The target is an acylphosphatase from Methanosarcinales: MDGRYYNVTVTGDVQDIGFRNFIESTANLYHVRGYVFNDPDGSVRMLCGGSVESVNELFHAIQTRAPPGISIGQFVKDEIITDIDLNIPSEFLKLGTDEIADIGRKLEGC

The starting design is a 68-residue minibinder: SEILKIFEQFGLNKDEIAGEGDIFKVKISEEKIKKILKALEENGYKVSAMPVKKKKDGSEPYYIILYQ

Predicted complex (target, then binder):
Amino acid sequence: MDGRYYNVTVTGDVQDIGFRNFIESTANLYHVRGYVFNDPDGSVRMLCGGSVESVNELFHAIQTRAPPGISIGQFVKDEIITDIDLNIPSEFLKLGTDEIADIGRKLEGC
Amino acid sequence: SEILKIFEQFGLNKDEIAGEGDIFKVKISEEKIKKILKALEENGYKVSAMPVKKKKDGSEPYYIILYQ
Repeated sequence: MDGRYYNVTVTGDVQDIGFRNFIESTANLYHVRGYVFNDPDGSVRMLCGGSVESVNELFHAIQTRAPPGISIGQFVKDEIITDIDLNIPSEFLKLGTDEIADIGRKLEGC
Repeated sequence: SEILKIFEQFGLNKDEIAGEGDIFKVKISEEKIKKILKALEENGYKVSAMPVKKKKDGSEPYYIILYQ
């Protein structure tokens, strides 16, 4: 199954306010594989894999439908072209578990 | 950690590894990253690597290793 892979960096007021939860949910909705995680430099990063259509829908949704409180400064995407097996999971996963929004979701899901 | 021991077996020194939170940033060649990923998988880790290209500020390219 052919796909495209992207390294994405999102700057702004983006960490620890539920952005990764939103991205995880949205990526799985559009069938994009990969990870979203906080970088210690203050950015949110993604490793994305999927069809061009699915990935573009995800990127559009992130930039147009991010929840209130999230302020995107830059959205930088670079296509990954490599011979390395990136070992991307079959679904989209959030790394890290201790966001305030993440804690709220766990309580509601009980 | 066991991951750091594996990095050391491949000759990575402390200048080539920065670990924080859920990731490791490593400054290594493409050939070396393939070997490290294979070794980590053989030791039971679920890992992925994300290449980060050189930026305008002159920073050197590196890989982010993501693990669960």

The site has two parts. The target's sheet presents Tyr35, Phe37 and Leu47, bordered by Asn7 and Arg45, and a neighboring loop offers Ile84 and the backbone of Leu86 and Asn87. The binder lays its own sheet across this surface, with its third strand and second helix along the loop. All structures and outcomes here are computed predictions, not laboratory measurements.

## Candidate 1

The binder's mutations are lysine 34 to arginine and lysine 53 to leucine. Lys34, on the second helix, rests against target Asp83 and Ile84; Lys53, in a loop, has no steady partner. Put simply, the pair is predicted to make this binder stick less tightly, and it is dropped. The complex cannot be modelled with confidence, so contacts offer no explanation.

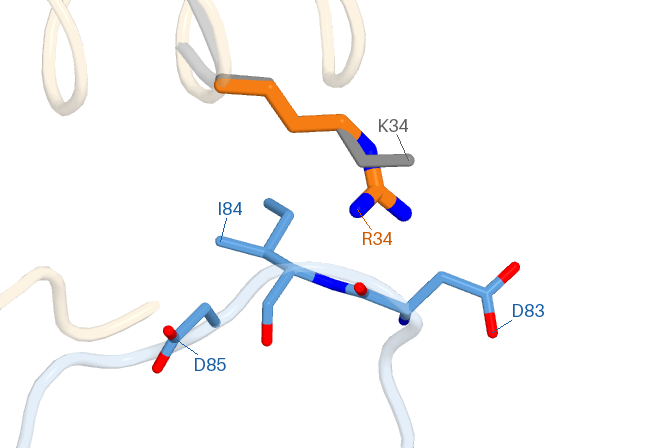
Lysine 34 to arginine, overlaid on the earlier pose near target Asp83 and Ile84, with the old side chain gray, the new orange and the target's residues blue. Dashes in these pictures mark polar contacts in a single prediction; only those that persist from model to model count as bonds in the text.

## Candidate 2

Valine 52 to leucine lengthens a binder loop residue that grazes target Asn7 and Arg45. This binder is a stronger predicted hit than the starting design, and replaces it. Leu52 itself still only grazes them, but the pose shifts: binder Met50 reaches target Tyr35 and binder Pro51 meets target Leu86, while a salt bridge to target Asp39 is lost. Better nonpolar packing may outweigh the polar losses.

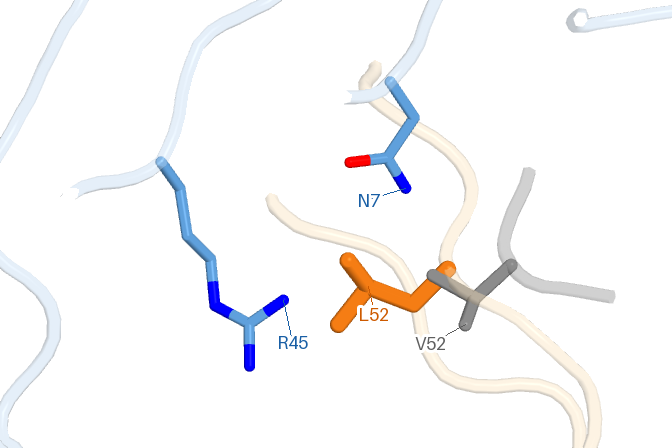
Valine 52 to leucine, beside target Asn7 and Arg45.

## Candidate 3

Leucine 37 to methionine alters a second-helix residue that brushes target Ile84 and Asp85; isoleucine 65 to valine trims a fourth-strand residue lying on target Tyr35 and Leu95. Carrying both, the modelled complex appears more stable than the best design so far, and both are kept. Met37 skims the target loop, and Val65 holds target Tyr35 but eases off Leu95. These contacts do not explain the gain.

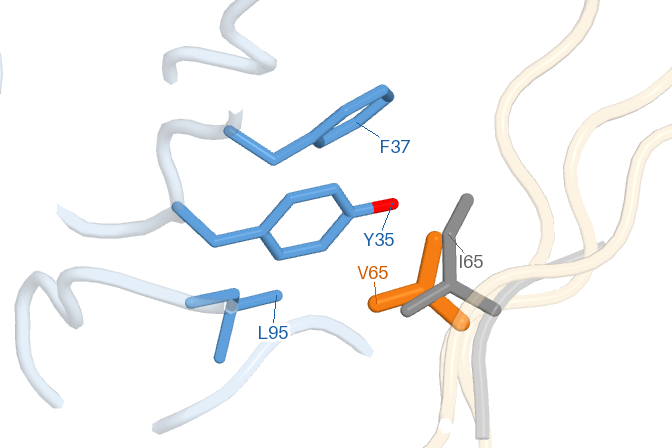
Isoleucine 65 to valine, with target Tyr35, Phe37 and Leu95.

## Candidate 4

Next come valine 47 to alanine and glutamate 60 to glutamine. Binder Val47, on the third strand, hydrogen-bonds through its backbone to target Asn87; loop residue Glu60 has no lasting contact. The pair is predicted to tighten binding and is carried forward. The backbone bond survives, while binder Glu41 loses its own bond to target Asn87, leaving the benefit unexplained.

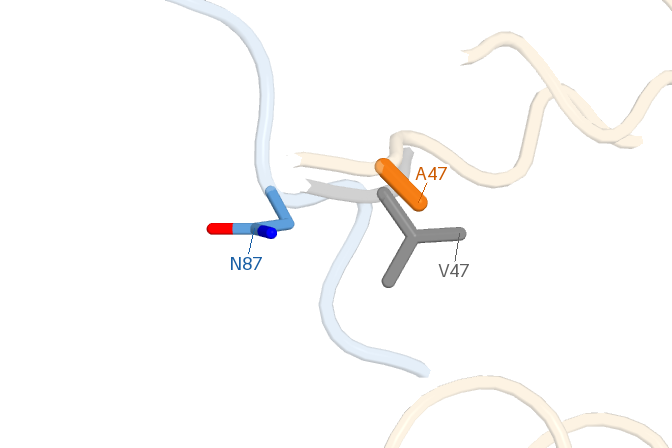
Valine 47 to alanine, beside target Asn87.

## Candidate 5

Glutamate 2 to lysine, glycine 19 to alanine and phenylalanine 24 to leucine change the binder's first helix and first two strands, at positions without steady target contact. This is a weaker predicted hit than the best design so far, and is set aside. Leu24 now meets target Ile103 and Leu107, but binder Met50 and Leu52 leave target Arg45, perhaps a poor trade of central packing for peripheral contact.

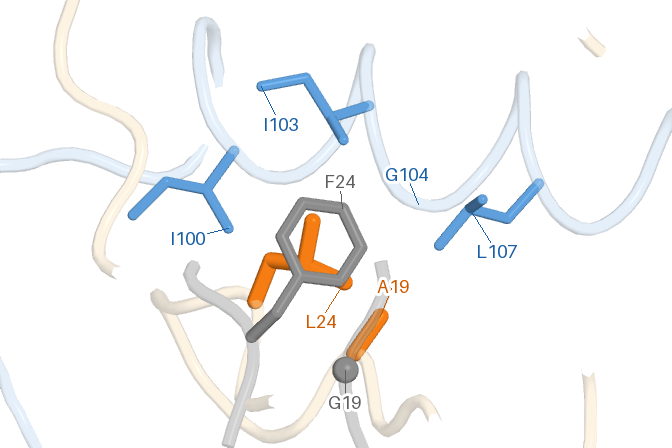
Phenylalanine 24 to leucine and glycine 19 to alanine, with the old binder overlaid on the new pose near target Ile103, Gly104 and Leu107.

## Candidate 6

The binder takes isoleucine 23 to valine, methionine 50 to tyrosine and tyrosine 67 to proline. Ile23 touches target Phe37; Met50 spans target Asn7, Tyr35, Phe37, Arg45 and Leu47; Tyr67 bonds to the target's Asn87 backbone and lies against its Pro89 and Leu93. The modelled complex appears far less stable, and none is kept. In a shifted pose, Val23 leaves target Phe37, Tyr50 misses target Tyr35 and Arg45, and Pro67 loses the hydrogen bond. Any of these losses could matter.

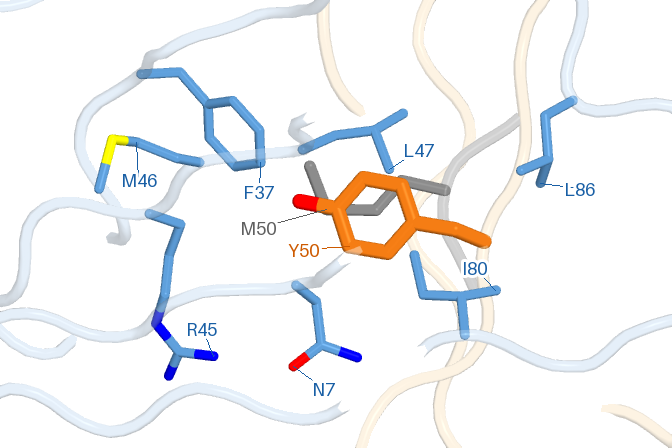
Methionine 50 to tyrosine, among target Asn7, Phe37, Arg45 and Leu47.

## Candidate 7

Serine 48 to asparagine enlarges a third-strand binder residue that hydrogen-bonds to target Tyr35 and the Leu86 backbone. This mutation alone is predicted to make the binder stick far less tightly, so serine stays. Asn48 keeps those bonds, but binder Ala49 loses its backbone pairing with target Leu86, and binder Pro51 its packing there. The larger side chain probably wedges strand and loop apart.

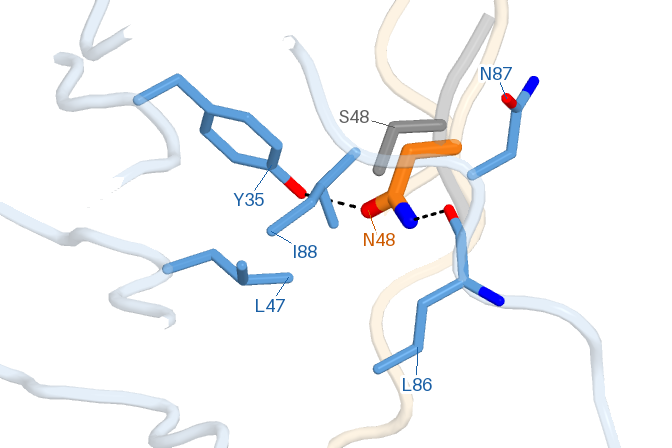
Serine 48 to asparagine, with target Tyr35, Leu86 and Asn87.

## Candidate 8

This candidate combines glycine 19 to alanine and glutamate 20 to glutamine, on the first strand, with lysine 55 to leucine in a loop. Only Glu20 reaches the target, faintly, at Thr97. The binder is a stronger predicted hit and becomes the best design so far. Gln20 brushes target Asn38 and Pro40, and the others remain unengaged. Removing a negative charge near an acidic target might help, but no mutation is isolated.

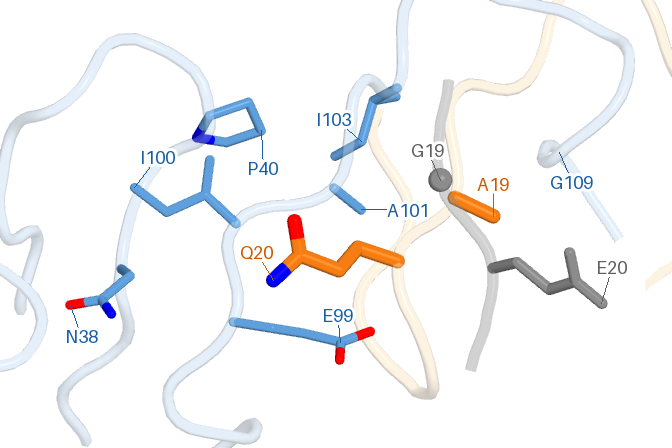
Glutamate 20 to glutamine and glycine 19 to alanine, with target Asn38, Pro40 and Ile103.

## Candidate 9

Alanine 49 to glycine removes a methyl group where the binder's third strand pairs, backbone to backbone, with target Leu86. Carrying it, the modelled complex appears less stable, so alanine stays. The bond persists, but packing on target Ile84 and Arg45 thins elsewhere. Glycine's flexibility may loosen the strand.

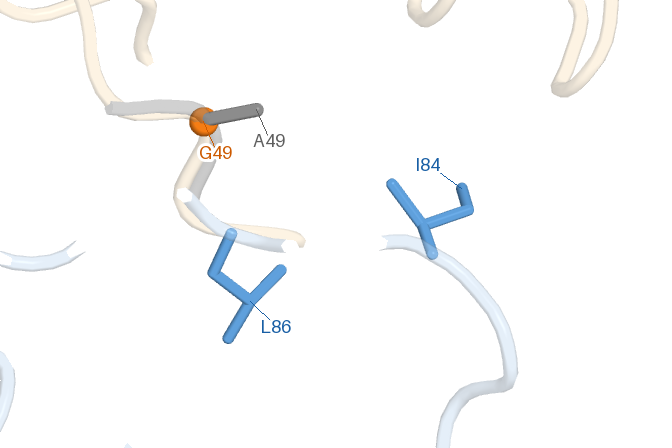
Alanine 49 to glycine, beside target Ile84 and Leu86.

## Candidate 10

The binder receives glutamate 30 to aspartate, isoleucine 33 to threonine and serine 48 to glycine. The first two sit on the second helix against target Ile84; Ser48 bonds to target Tyr35 and Leu86. Together the mutations are predicted to loosen binding, and they are discarded. Asp30 still touches target Ile84, but Thr33 scarcely does, and Gly48 loses serine's hydrogen bonds. Either loss could be responsible.

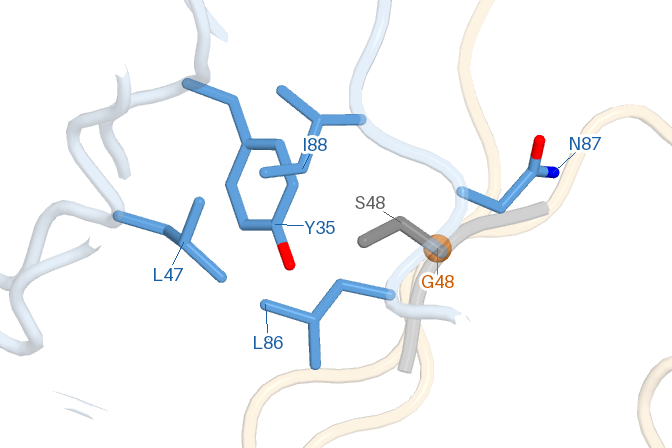
Serine 48 to glycine, with target Tyr35, Leu86 and Asn87.

## Candidate 11

Aspartate 15 to tyrosine changes an unengaged binder loop, and alanine 47 to glycine the residue bonded to target Asn87. This binder is a comparable predicted hit to the best design so far, which stands. Tyr15 finds no partner and Gly47 keeps the bond, as a backbone interaction allows, although binder Ala49 loses its pairing with target Leu86.

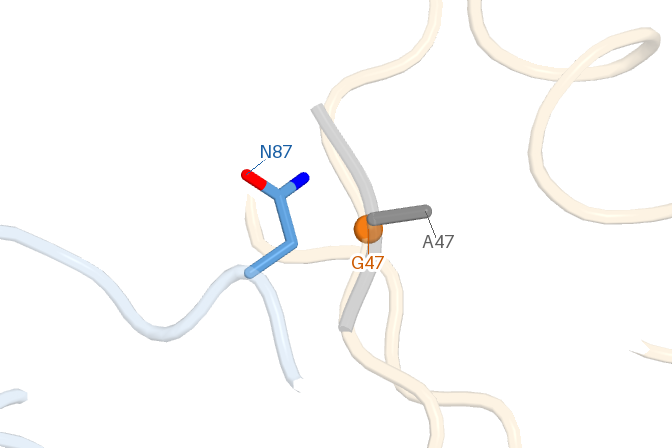
Alanine 47 to glycine, beside target Asn87.

## Candidate 12

Lysine 14 to arginine and alanine 18 to proline fall in a binder loop and the first strand, neither in steady contact with the target. The modelled complex appears about as stable as before, and neither is adopted. Both new residues stay off the interface, which probably explains the indifference.

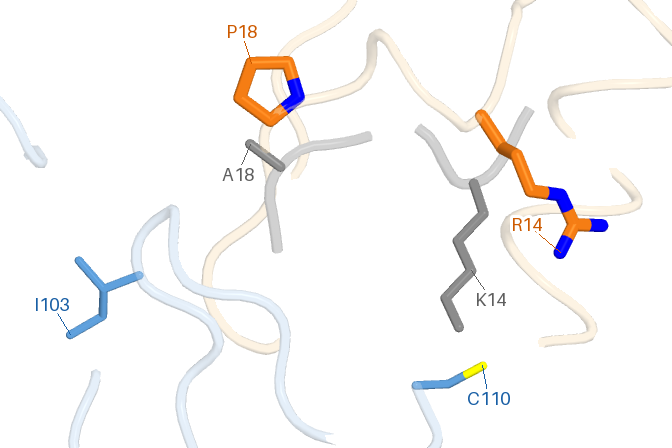
Lysine 14 to arginine and alanine 18 to proline, with target Ile103 and Cys110.

## Candidate 13

Here the binder has alanine 18 to valine, alanine 49 to serine and tyrosine 67 to leucine. Ala18 is unengaged, Ala49 pairs with target Leu86, and Tyr67, near the chain's end, meets target Asn87, Pro89 and Leu93. The set is expected to make the binder stick less tightly, and is dropped. Ser49 preserves the pairing, but Leu67 retains only target Pro89. Losing tyrosine's reach and hydroxyl is a plausible, unisolated cause.

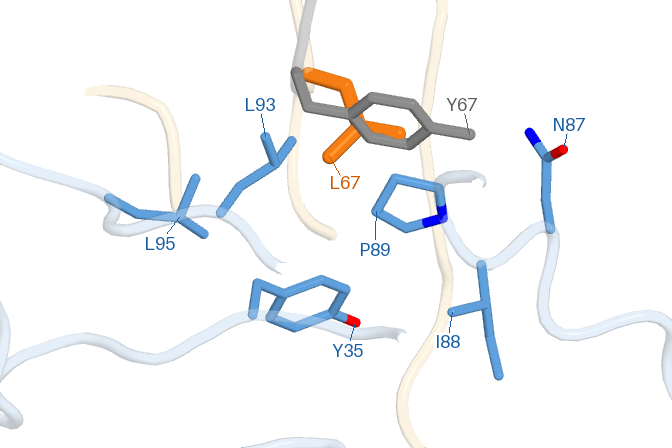
Tyrosine 67 to leucine, with target Asn87, Pro89 and Leu93.

## Candidate 14

Glutamate 30 to isoleucine and lysine 34 to glutamate alter the binder helix beside target Asp83 and Ile84, while methionine 50 to arginine replaces the residue spanning the target's sheet. This is a far weaker predicted hit and goes no further. Both helix residues touch target Ile84; Arg50 bonds to target Asn7 but gives up Phe37 and Arg45. A positive charge probably suits this largely nonpolar patch poorly, especially beside target Arg45, though the helix changes may contribute.

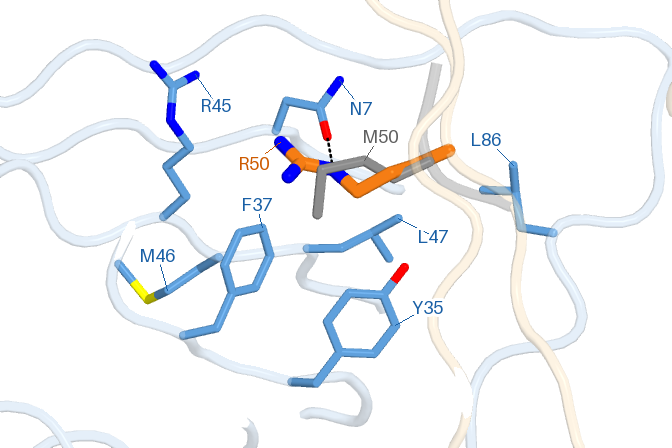
Methionine 50 to arginine, among target Asn7, Tyr35, Phe37, Arg45 and Leu47.

## Candidate 15

Alanine 19 to serine adds a hydroxyl at a first-strand binder position with no regular target partner. Carrying it, the modelled complex appears as stable as the best design so far, which is retained. Ser19 also stays free, and a new salt bridge between binder Lys53 and target Asp78 brings no evident benefit.

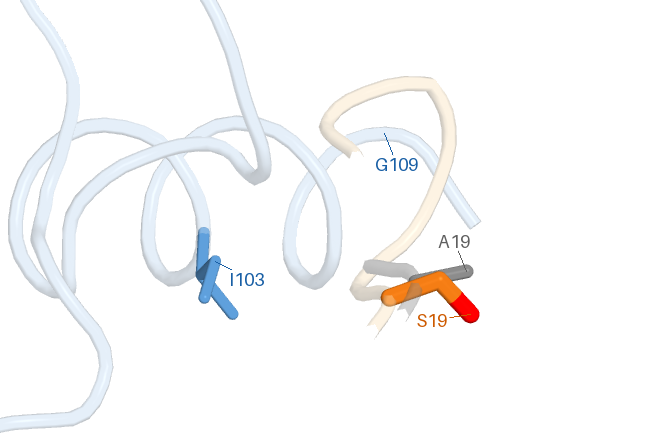
Alanine 19 to serine, with target Ile103 and Gly109.

## Candidate 16

The mutations are tyrosine 63 to arginine and tyrosine 67 to valine. Binder Tyr63, on the fourth strand, covers target Phe37 and Arg45 and hydrogen-bonds to Asp39; binder Tyr67 holds target Asn87, Pro89 and Leu93. Put simply, predicted binding is far looser, and both tyrosines stay. Their hydrogen bonds vanish, Arg63 sits near the like-charged target Arg45, and a shifted pose takes binder Met50 off the target's aromatic rings. Repulsion and lost bonds may both contribute.

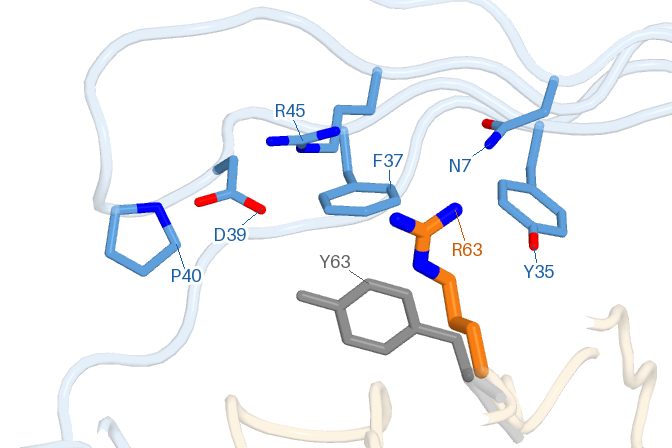
Tyrosine 63 to arginine, with target Phe37, Asp39 and Arg45.

## Candidate 17

Serine 48 to isoleucine comes with leucine 52 to glutamine. Binder Ser48 bonds to target Tyr35 and Leu86, and binder Leu52 leans on target Arg45. This is a far weaker predicted hit, and is rejected. Gln52 bonds to target Asn7 and Ile48 touches target Tyr35 and Leu95, but the pose moves and the strand's backbone bonds to target Leu86 and Asn87 break. As with asparagine, bulk at position 48 is the likely problem, though it is not isolated here.

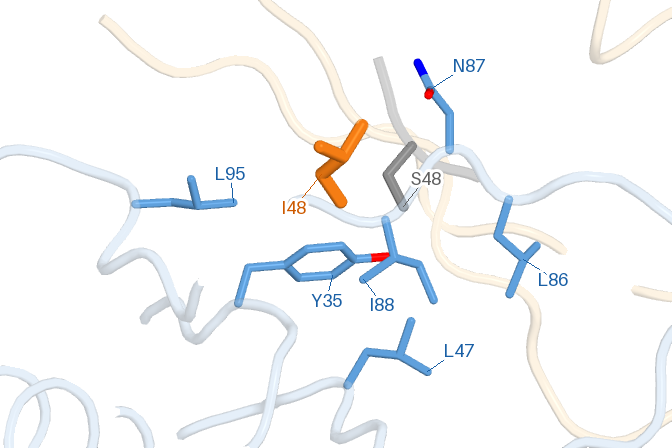
Serine 48 to isoleucine, with target Tyr35, Leu86, Asn87 and Leu95.

## Candidate 18

Alanine 19 to valine changes an unengaged binder position, and alanine 47 to proline the one whose backbone meets target Asn87. The modelled complex appears about as stable as the best design so far, which stands. Val19 remains free and Pro47 keeps the bond. Since proline has no amide hydrogen, the bond presumably uses the carbonyl, which every residue tried here supplies.

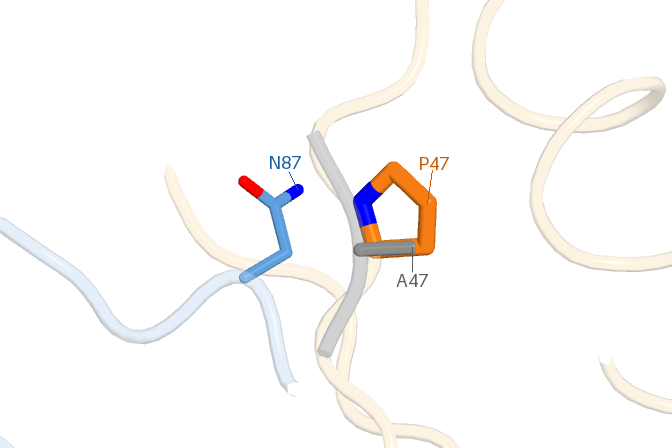
Alanine 47 to proline, beside target Asn87.

## Candidate 19

The binder takes glutamate 30 to glutamine and valine 65 to phenylalanine. Glu30 touches target Ile84 near the like-charged Asp83; Val65 sits against target Tyr35 and, by now, Leu95. The pair is predicted to make the binder stick far less tightly, and is dropped. Gln30 bonds to target Asp83 and Phe65 additionally reaches target Phe37 and Ile100, but the pose shifts, pulling binder Ile23 off target Phe37 and binder Pro51 off target Ile80. The large ring may pry the sheets out of position.

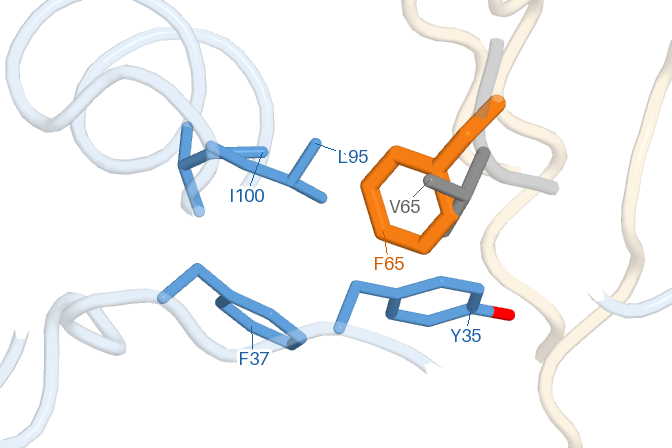
Valine 65 to phenylalanine, with target Tyr35, Phe37, Leu95 and Ile100.

## The resulting design

The overall best is candidate 8: SEILKIFEQFGLNKDEIAAQGDIFKVKISEEKIKKIMKALEENGYKASAMPLKKLKDGSQPYYIVLYQ

It carries Ala19, Gln20, Met37, Ala47, Leu52, Leu55, Gln60 and Val65. Its interface is modelled with confidence, and it is predicted to bind far better than the starting design.

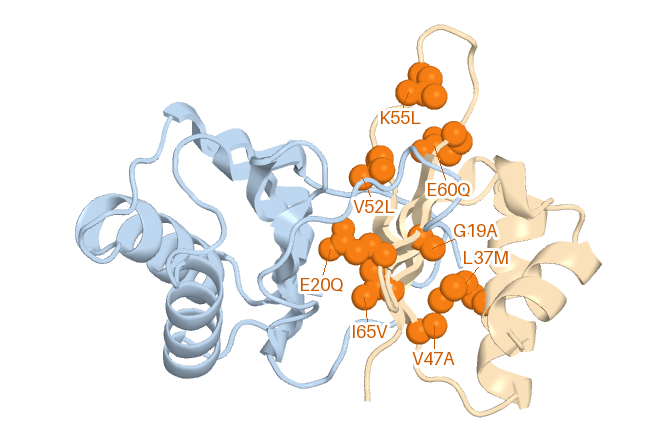
The whole final complex, target pale blue and binder pale orange, with side chains that differ from the start as orange spheres.

## What this target wants

The predictions favor a binder strand lying close along target Leu86 and Asn87. Binder position 47 contributes backbone and tolerates several side chains. Position 48 does best as serine, small and able to hydrogen-bond, and position 49 prefers alanine to glycine.

Over the target's sheet, they favor a flexible, nonpolar methionine at binder position 50, leucine at 52, and modest aliphatic residues at 23 and 65. Binder Tyr63 and Tyr67 combine ring packing with hydrogen bonds to target Asp39 and Asn87, respectively, while binder Ile33 and Tyr62 cover target Ile84. Only the preferences at 48, 49 and 52 rest on single mutations; the rest are inferred from contacts and combined changes.

The predictions argue against bulk at binder position 48 and, less directly, against large rings at 50 or 65, arginine at 50 or 63 beside target Arg45, and replacing Tyr67. They favor keeping the central strand seated over adding contacts at the rim.